Side-chain changes in a nanobody against a Streptomyces acyl carrier protein

A protein surface that mixes oily and charged groups asks two things of a binder: to cover the nonpolar side chains, and to leave nearby charges with either a partner or access to water. The mostly helical site on this target, an acyl carrier protein from Streptomyces, posed that problem, with methionine, leucine and isoleucine lying alongside glutamates and arginines. The binder was a nanobody (VHH), whose three variable loops are called CDR1, CDR2 and CDR3. Every structure and outcome described here was computed, and none was measured in an experiment.

Target sequence: MKLEEVVSDVIQIPVGEVDDNLGPVRDARWTSLKQMQLIIALEERYGTSFSRQDVRAMKTVGAVREVLRSKGVSAA

Starting nanobody sequence: QLQLVESGGGLVQAGGSMRLSCAASGTSSPVLMGWHRQAPGKQRELVAKIVDPYTAYDDSVKGRFTISRDNTKNTVYLQMNSLKVEDTAVYYCAAWTEDDFSDPYWGQGTQVTVSS

Predicted complex (target, then binder):
């Protein structure tokens, strides 16, 4: 499942609006609650775990993609 | 403010089952709840966590443990099946509120001992 689709489902933003610059700074729909839900959904979907440092780096969809790539996860 | 009270721990034979409960009370509503455990000589580690409708499990317990939550009672449960001696630990309930996702509230812990 593509990362944009997971973000769209969890954050509840139309998939066409999900680009690599989307994040909580740009869009108020990405609340702290939604961030926590996204973290958990990503861990289960991709079979990985995120450290506090990983979570701190996840400020946009693009940053989430880079964290997943660094863990060897294909999310494209 | 939250207070967390675990219950349901004890002694069980390997292959057996046990259900832990954790009730949250206080002026805050927990958003994320979960279970951690600490075995003798080891660091506390995540077992399972839930923020509806999403759950996550440590690989060592997948397929054997199930986390669930009753939001009307602010209570989280851990159903533990097919228990192994390696599951022996103090199990701690954890809860995060919306105001601070970096520091959870912790319960006092409940001992789970799995004998062979």
């Amino acid at each position: 499942m593509k990362l944009e689709e997971v973000v769209s489902d969890v954050i509840q933003i139309p998939v066409g609006e999900v680009d690599d610059n989307l994040g909580p700074v740009r869009d108020a729909r990405w609340t702290s609650l939604k961030q926590m839900q996204l973290i958990i959904a990503l861990e289960e979907r991709y079979g990985t775990s995120f450290s506090r440092q990983d979570v701190r780096a996840m400020k946009t969809v693009g940053a989430v993609r880079e964290v997943l790539r660094s863990k060897g996860v294909s999310a494209a | 403010q939250l207070q967390l009270v675990e219950s349901g721990g004890g002694l069980v034979q390997a292959g057996g089952s046990m259900r832990l409960s954790c009730a949250a009370s206080g002026t805050s509503s927990p958003v994320l709840m979960g279970w951690h455990r600490q075995a003798p000589g080891k660091q506390r580690e995540l077992v399972a966590k839930i923020v509806d409708p999403y759950t996550a499990y440590d690989d060592s317990v997948k397929g054997r443990f199930t986390i669930s939550r009753d939001n009307t009672k602010n209570t989280v449960y851990l159903q533990m099946n097919s228990l192994k001696v390696e599951d022996t630990a103090v199990y701690y309930c954890a809860a995060w509120t919306e105001d601070d996702f970096s520091d959870p509230y912790w319960g006092q812990g409940t001992q789970v001992t799995v004998s062979s």

Residues are numbered sequentially along each chain, not by an antibody scheme. In the starting model, the nanobody's Leu32, Lys49, Val51 and Tyr54 gathered around target Ile40, and Lys49 also formed a salt bridge with target Glu43. From CDR3, Phe101 rested against target Ser32 and Met36. Each candidate made one change to the baseline, meaning the best design up to that point, and was compared with it.

The first candidate changed Thr55 to Arg in CDR2, and predicted binding stayed about the same. Threonine had only grazed target Ile40 and Glu44, and arginine did likewise. A positive side chain near a glutamate can form a salt bridge, but none appeared here. The starting design remained the baseline.

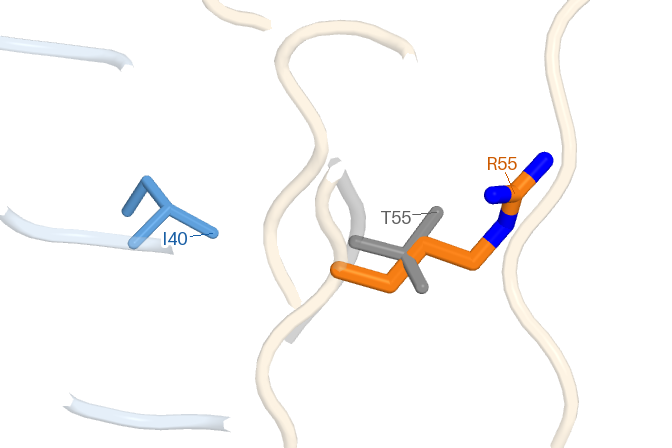
Thr55 to Arg, with the old side chain in gray, the new one in orange and target Ile40 in blue. Throughout, dashed lines are the polar contacts of just the one model drawn; the text goes by what most predictions agree on, which may be fewer bonds.

Changing Thr55 to Met also made no appreciable difference to predicted binding. Methionine stayed at the fringe of target Ile40 and Glu44, and a salt bridge that appeared elsewhere, between binder Asp103 and target Arg52, brought no evident benefit. Position 55 seemed too peripheral for either charge or nonpolar bulk to count, and threonine stayed.

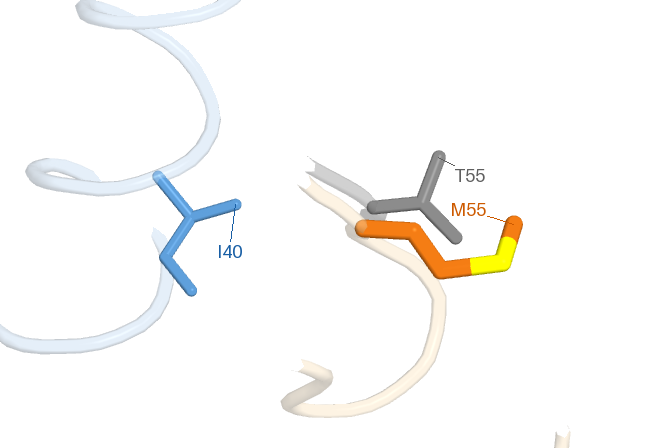
Thr55 to Met, shown with target Ile40.

Ala56 to Val, at the next position in CDR2, was predicted to strengthen binding. Alanine had lain against target Glu44 alone, whereas valine reached Glu43 as well. Glutamate is charged at its tip, but the carbons leading to that tip offer a surface for nonpolar contact, and the branched valine probably covered more of it. This candidate became the baseline.

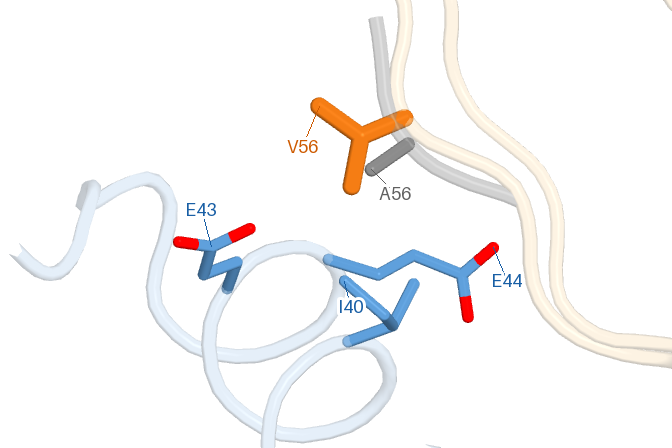
Ala56 to Val, shown with target Ile40, Glu43 and Glu44.

In CDR1, Leu32 to Met was predicted to weaken binding. Both side chains met target Met36 and Ile40, and binder Phe101 even gained a contact with target Gln35, so the contacts did not explain the loss. Possibly the branched leucine fitted better than the more flexible methionine. Leu32 was kept.

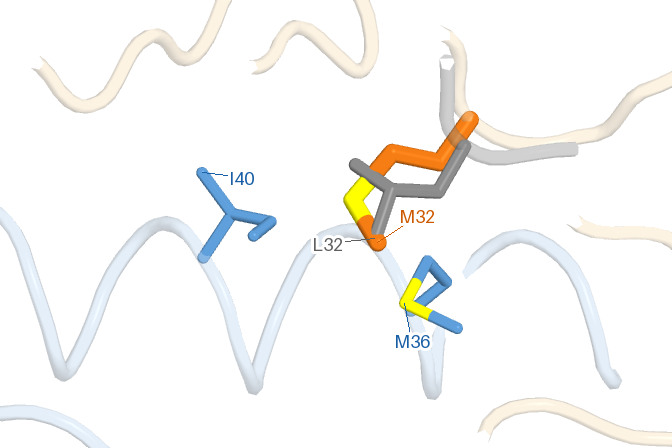
Leu32 to Met, shown with target Met36 and Ile40.

With Val56 changed to Arg, predicted binding held level. Arginine kept the contact with target Glu43, hydrogen-bonded to the backbone of target Glu43 and Thr48, and formed a salt bridge with target Glu44, as did binder Lys62. These polar bonds may only have repaid the cost of ordering a long side chain and stripping water from the charges. The baseline retained valine.

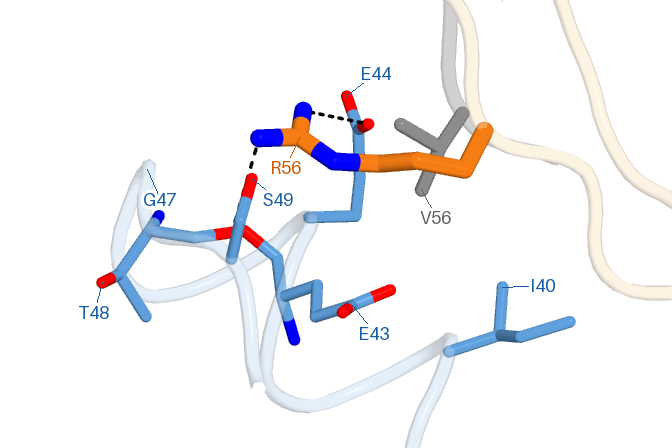
Val56 to Arg, with target residues including Glu43, Glu44 and Thr48.

Ser28 to Leu, in CDR1, left predicted binding essentially unchanged. Neither residue made a lasting contact with the target. A larger hydrophobic side chain generally helps an interface only when it has something to bury itself against, and this one was not carried forward.

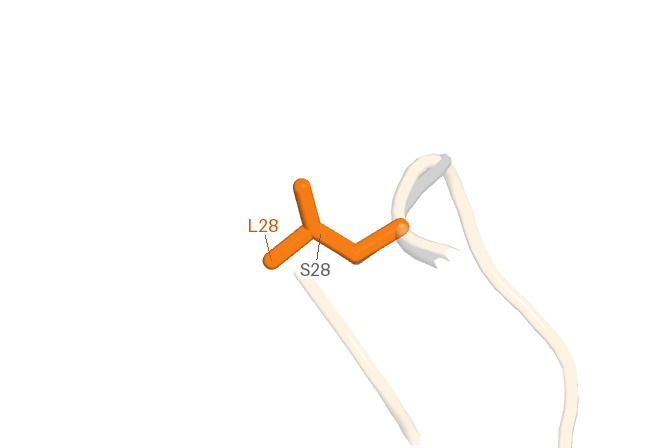
Ser28 to Leu, with no target residue near enough to be drawn.

The next candidate, Tyr54 to Asn in CDR2, was predicted to weaken binding greatly. The tyrosine had spread across target Val10, Gln37, Ile40 and Ala41, a largely nonpolar patch suited to a broad ring. With the small, polar asparagine, the complex could not be modelled with confidence, so its contacts could not be trusted. The result suggested that Tyr54 was an anchor, and it stayed in place.

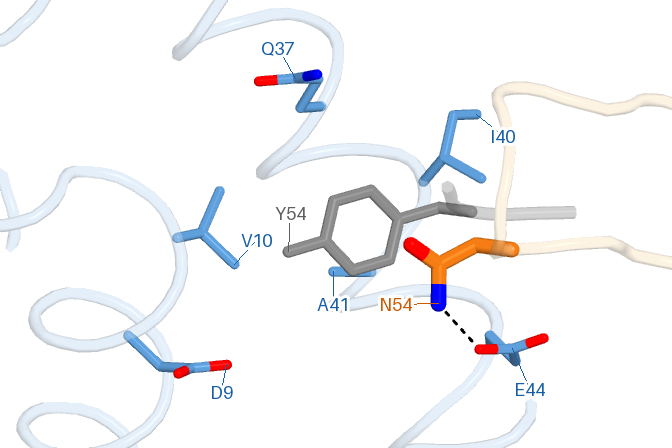
Tyr54 to Asn, with target residues including Val10, Gln37, Ile40 and Ala41.

Changing Asp52 to Glu in the same loop had little effect on predicted binding. Both residues hydrogen-bonded to target Gln37 through their backbone. Lengthening a side chain leaves those atoms available, which probably explained the tolerance. The baseline kept aspartate.

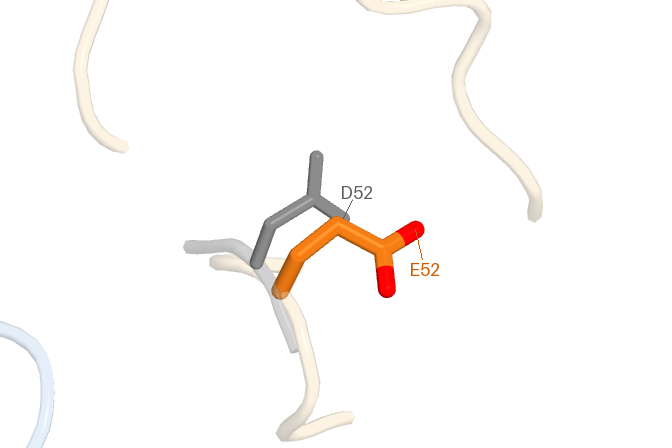
Asp52 to Glu, with no target residue close enough to appear.

Val31 to Leu, in CDR1, was predicted to strengthen binding. Valine had touched target Leu33 and Met36, and the longer leucine held both while extending to target Ser32. CDR3 adjusted too: Trp96 settled against target Met36, Phe101 reached target Gln35, and Glu98 exchanged simple contact with target Ser32 for a hydrogen bond. The gain may have come from fuller coverage of this end of the site, from those adjustments, or from both. Leu31 joined Val56 in the baseline.

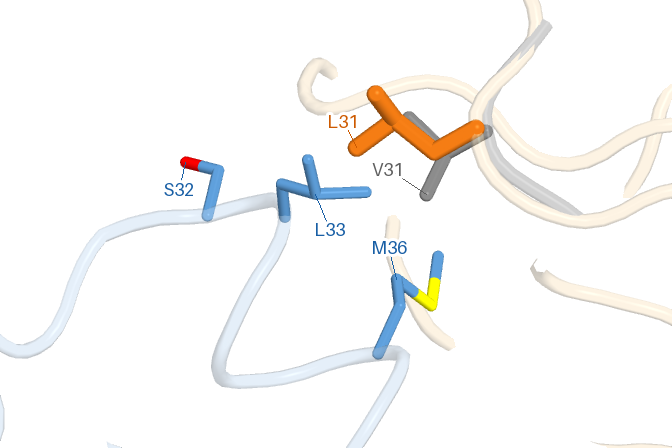
Val31 to Leu, shown with target Ser32, Leu33 and Met36.

In CDR3, Phe101 to Tyr was predicted to strengthen binding by a large margin. Phenylalanine had lain against target Ser32, Gln35 and Met36. Tyrosine sat differently, keeping Met36 but lodging among target Ile39, Phe50, Arg52 and Val55 and forming a hydrogen bond with target Glu43. Since the two residues differ only by a hydroxyl, that group plausibly secured the ring in this mostly nonpolar pocket.

Binder Asp99 meanwhile took over the contacts with target Ser32 and Gln35, hydrogen-bonding to the serine. Some interactions were given up: those of binder Trp96 with target Met36 and binder Ser102 with target Arg52, and the hydrogen bond from binder Glu98 to target Ser32. A very small chemical change had thus redistributed contacts along the loop. The candidate with Tyr101 became the baseline.

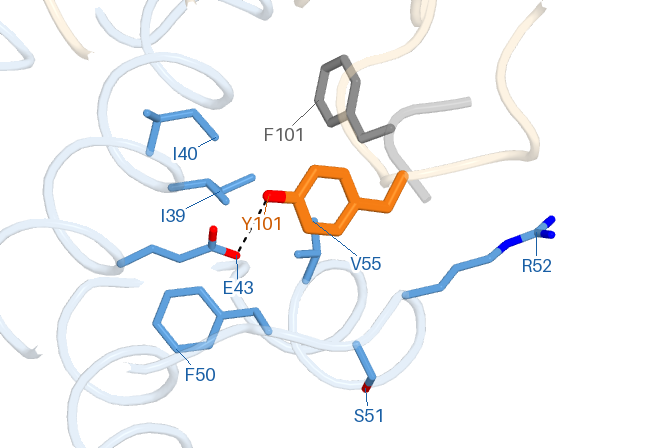
Phe101 to Tyr, with target residues including Ile39, Glu43, Phe50, Arg52 and Val55.

Changing Tyr101 to Ile was predicted to weaken binding. Isoleucine touched target Gln35, Met36 and Val55, but did not reach Ile39, Phe50 or Arg52 and had no hydroxyl to offer Glu43. Binder Asp99 also lost its hold on target Ser32. New contacts from binder Val56, Trp96 and Ser102 apparently could not compensate, and tyrosine was retained.

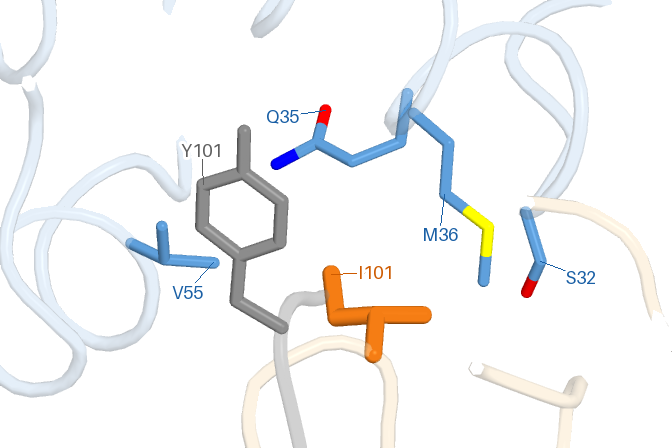
Tyr101 to Ile, with the old binder laid onto the new pose beside target Ser32, Gln35, Met36 and Val55.

Tyr101 to Met likewise weakened predicted binding. Methionine lay against target Ser32, Gln35 and Met36, much as phenylalanine had, while binder Asp99 lost its contacts there. Nonpolar character alone seemed insufficient to seat a side chain in the pocket, and the change was dropped.

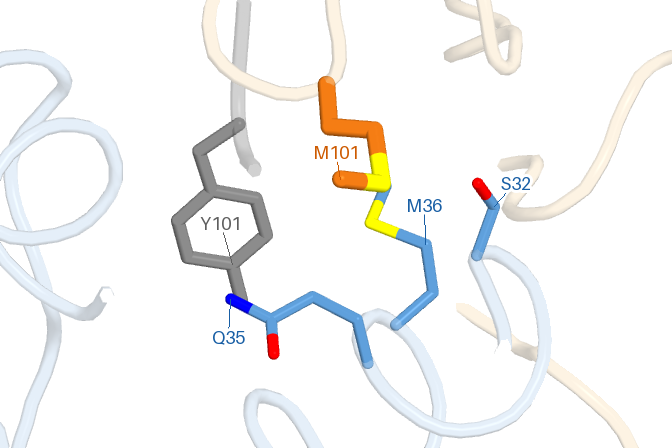
Tyr101 to Met, with the old binder overlaid on the new pose beside target Ser32, Gln35 and Met36.

For Tyr101 to Lys, the prediction was much weaker binding. Lysine could in principle have paired with target Glu43, but instead it hydrogen-bonded to target Ser32 and lay along Ser32, Gln35 and Met36. The pocket contacts were lost, along with the bond from binder Asp99 to that serine, and placing a charge near the target's methionine may have added a cost. The baseline stood.

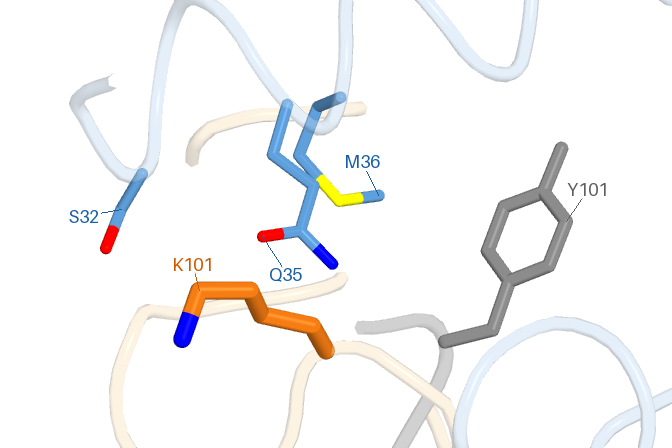
Tyr101 to Lys, with the old binder superimposed on the new pose near target Ser32, Gln35 and Met36.

Tyr101 to Gln was also predicted to weaken binding sharply. Glutamine touched target Ser32 and Met36 and hydrogen-bonded to the serine, which binder Asp99 no longer did. Hydrogen bonding alone therefore did not appear to be enough either. Of the residues tried here, only tyrosine combined a ring with a polar tip, a likely reason why it alone reached both target Phe50 and Glu43. It remained in the baseline.

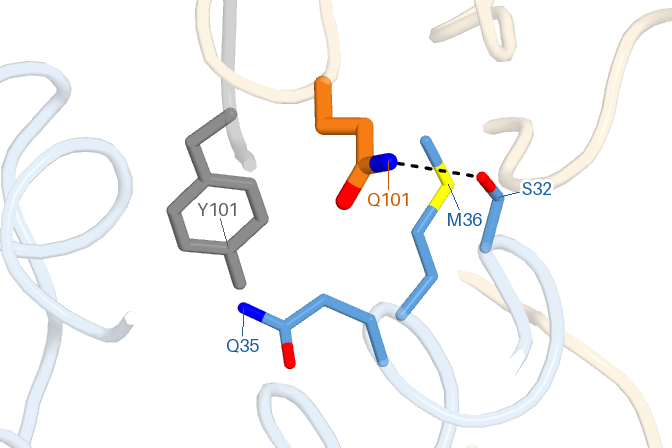
Tyr101 to Gln, with the old binder laid onto the new pose near target Ser32, Gln35 and Met36.

At the neighboring CDR3 position, Ser102 to Asp left predicted binding about where it was. Serine had only brushed target Arg52 and Arg56, whereas aspartate formed salt bridges with both. As with arginine at binder position 56, the new ion pairs may have been worth little more than the interactions with water that they replaced. Serine was kept.

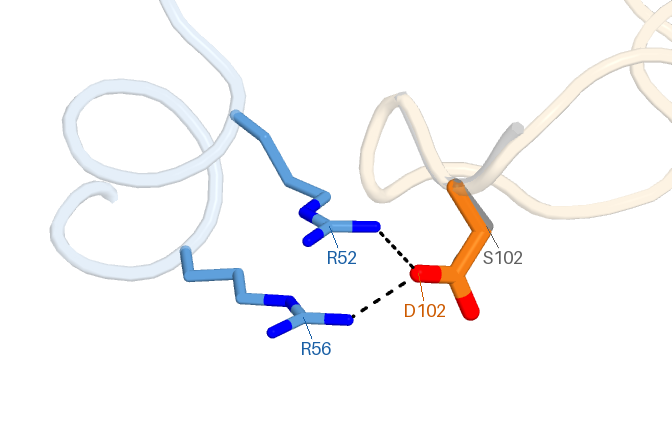
Ser102 to Asp, shown with target Arg52 and Arg56.

Changing Val56 to Ala, the starting residue, was predicted to weaken binding. The side chain again touched target Glu44 but no longer Glu43. Elsewhere, binder Ser102 gained a hydrogen bond to target Arg56 and binder Asp103 a salt bridge with target Arg52, without making up the difference. Reaching Glu43, as valine and arginine both had, seemed to matter even after the changes in the other loops, and valine stayed.

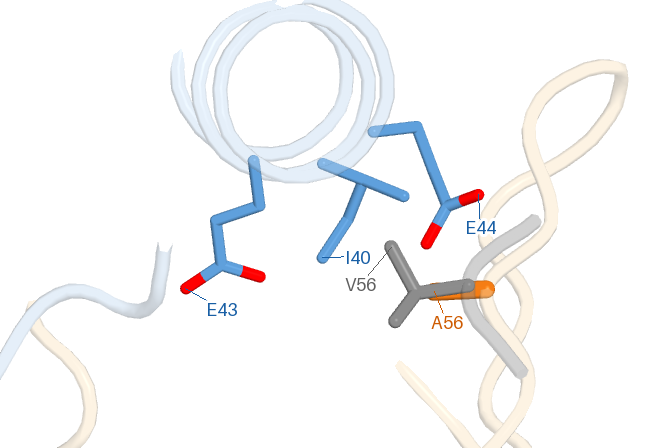
Val56 to Ala, shown with target Ile40, Glu43 and Glu44.

Glu98 to Val, in CDR3, was predicted to be roughly neutral for binding. Each residue made only glancing contact with target Met36, so exchanging a charged side chain for a nonpolar one probably buried little extra surface. The change was not adopted.

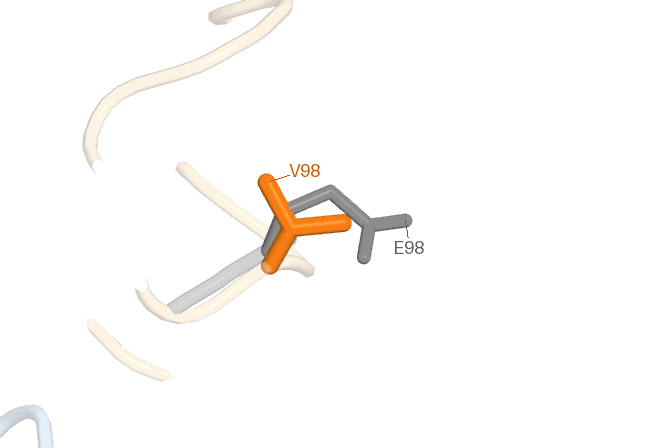
Glu98 to Val, with no target residue within drawing distance.

The best design overall carried Val31 to Leu, Ala56 to Val and Phe101 to Tyr. It was predicted to bind far more strongly than the starting nanobody, and its interface was modelled with confidence.

Final nanobody sequence: QLQLVESGGGLVQAGGSMRLSCAASGTSSPLLMGWHRQAPGKQRELVAKIVDPYTVYDDSVKGRFTISRDNTKNTVYLQMNSLKVEDTAVYYCAAWTEDDYSDPYWGQGTQVTVSS

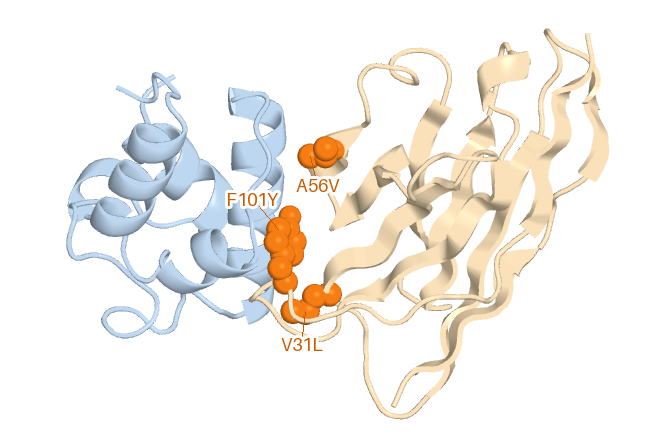
The whole final complex, with the target in pale blue, the binder in pale orange and the side chains that differ from the start as orange spheres.

Taken together, the predictions favored close nonpolar coverage of target Met36 and Ile40, supported by a tyrosine from each of CDR2 and CDR3. Binder Tyr54 covered the patch at target Val10, Gln37, Ile40 and Ala41. Binder Tyr101 occupied the pocket lined by target Ile39, Phe50, Arg52 and Val55 while hydrogen-bonding to Glu43. Around these, the preferred binder residues were leucine at 31 and 32 and, at 56, a side chain large enough to reach target Glu43, for which valine sufficed. Binder Lys49, Val51, Asp99 and Asp100, the last paired with target Arg56, also sat in the interface, but they were never varied and their importance remained untested.

The predictions argued against exchanging Tyr54 for a small polar residue, putting methionine at 32 or shrinking 56 to alanine. At 101 they disfavored every alternative tried, most strongly phenylalanine, lysine and glutamine. Binder positions 28, 52, 55, 98 and 102 tolerated the changes made there without benefit, and extra salt bridges brought no clear gain. What the predictions favored on this target was a side chain shaped to fill the surface in front of it, with any buried polar group matched to a partner.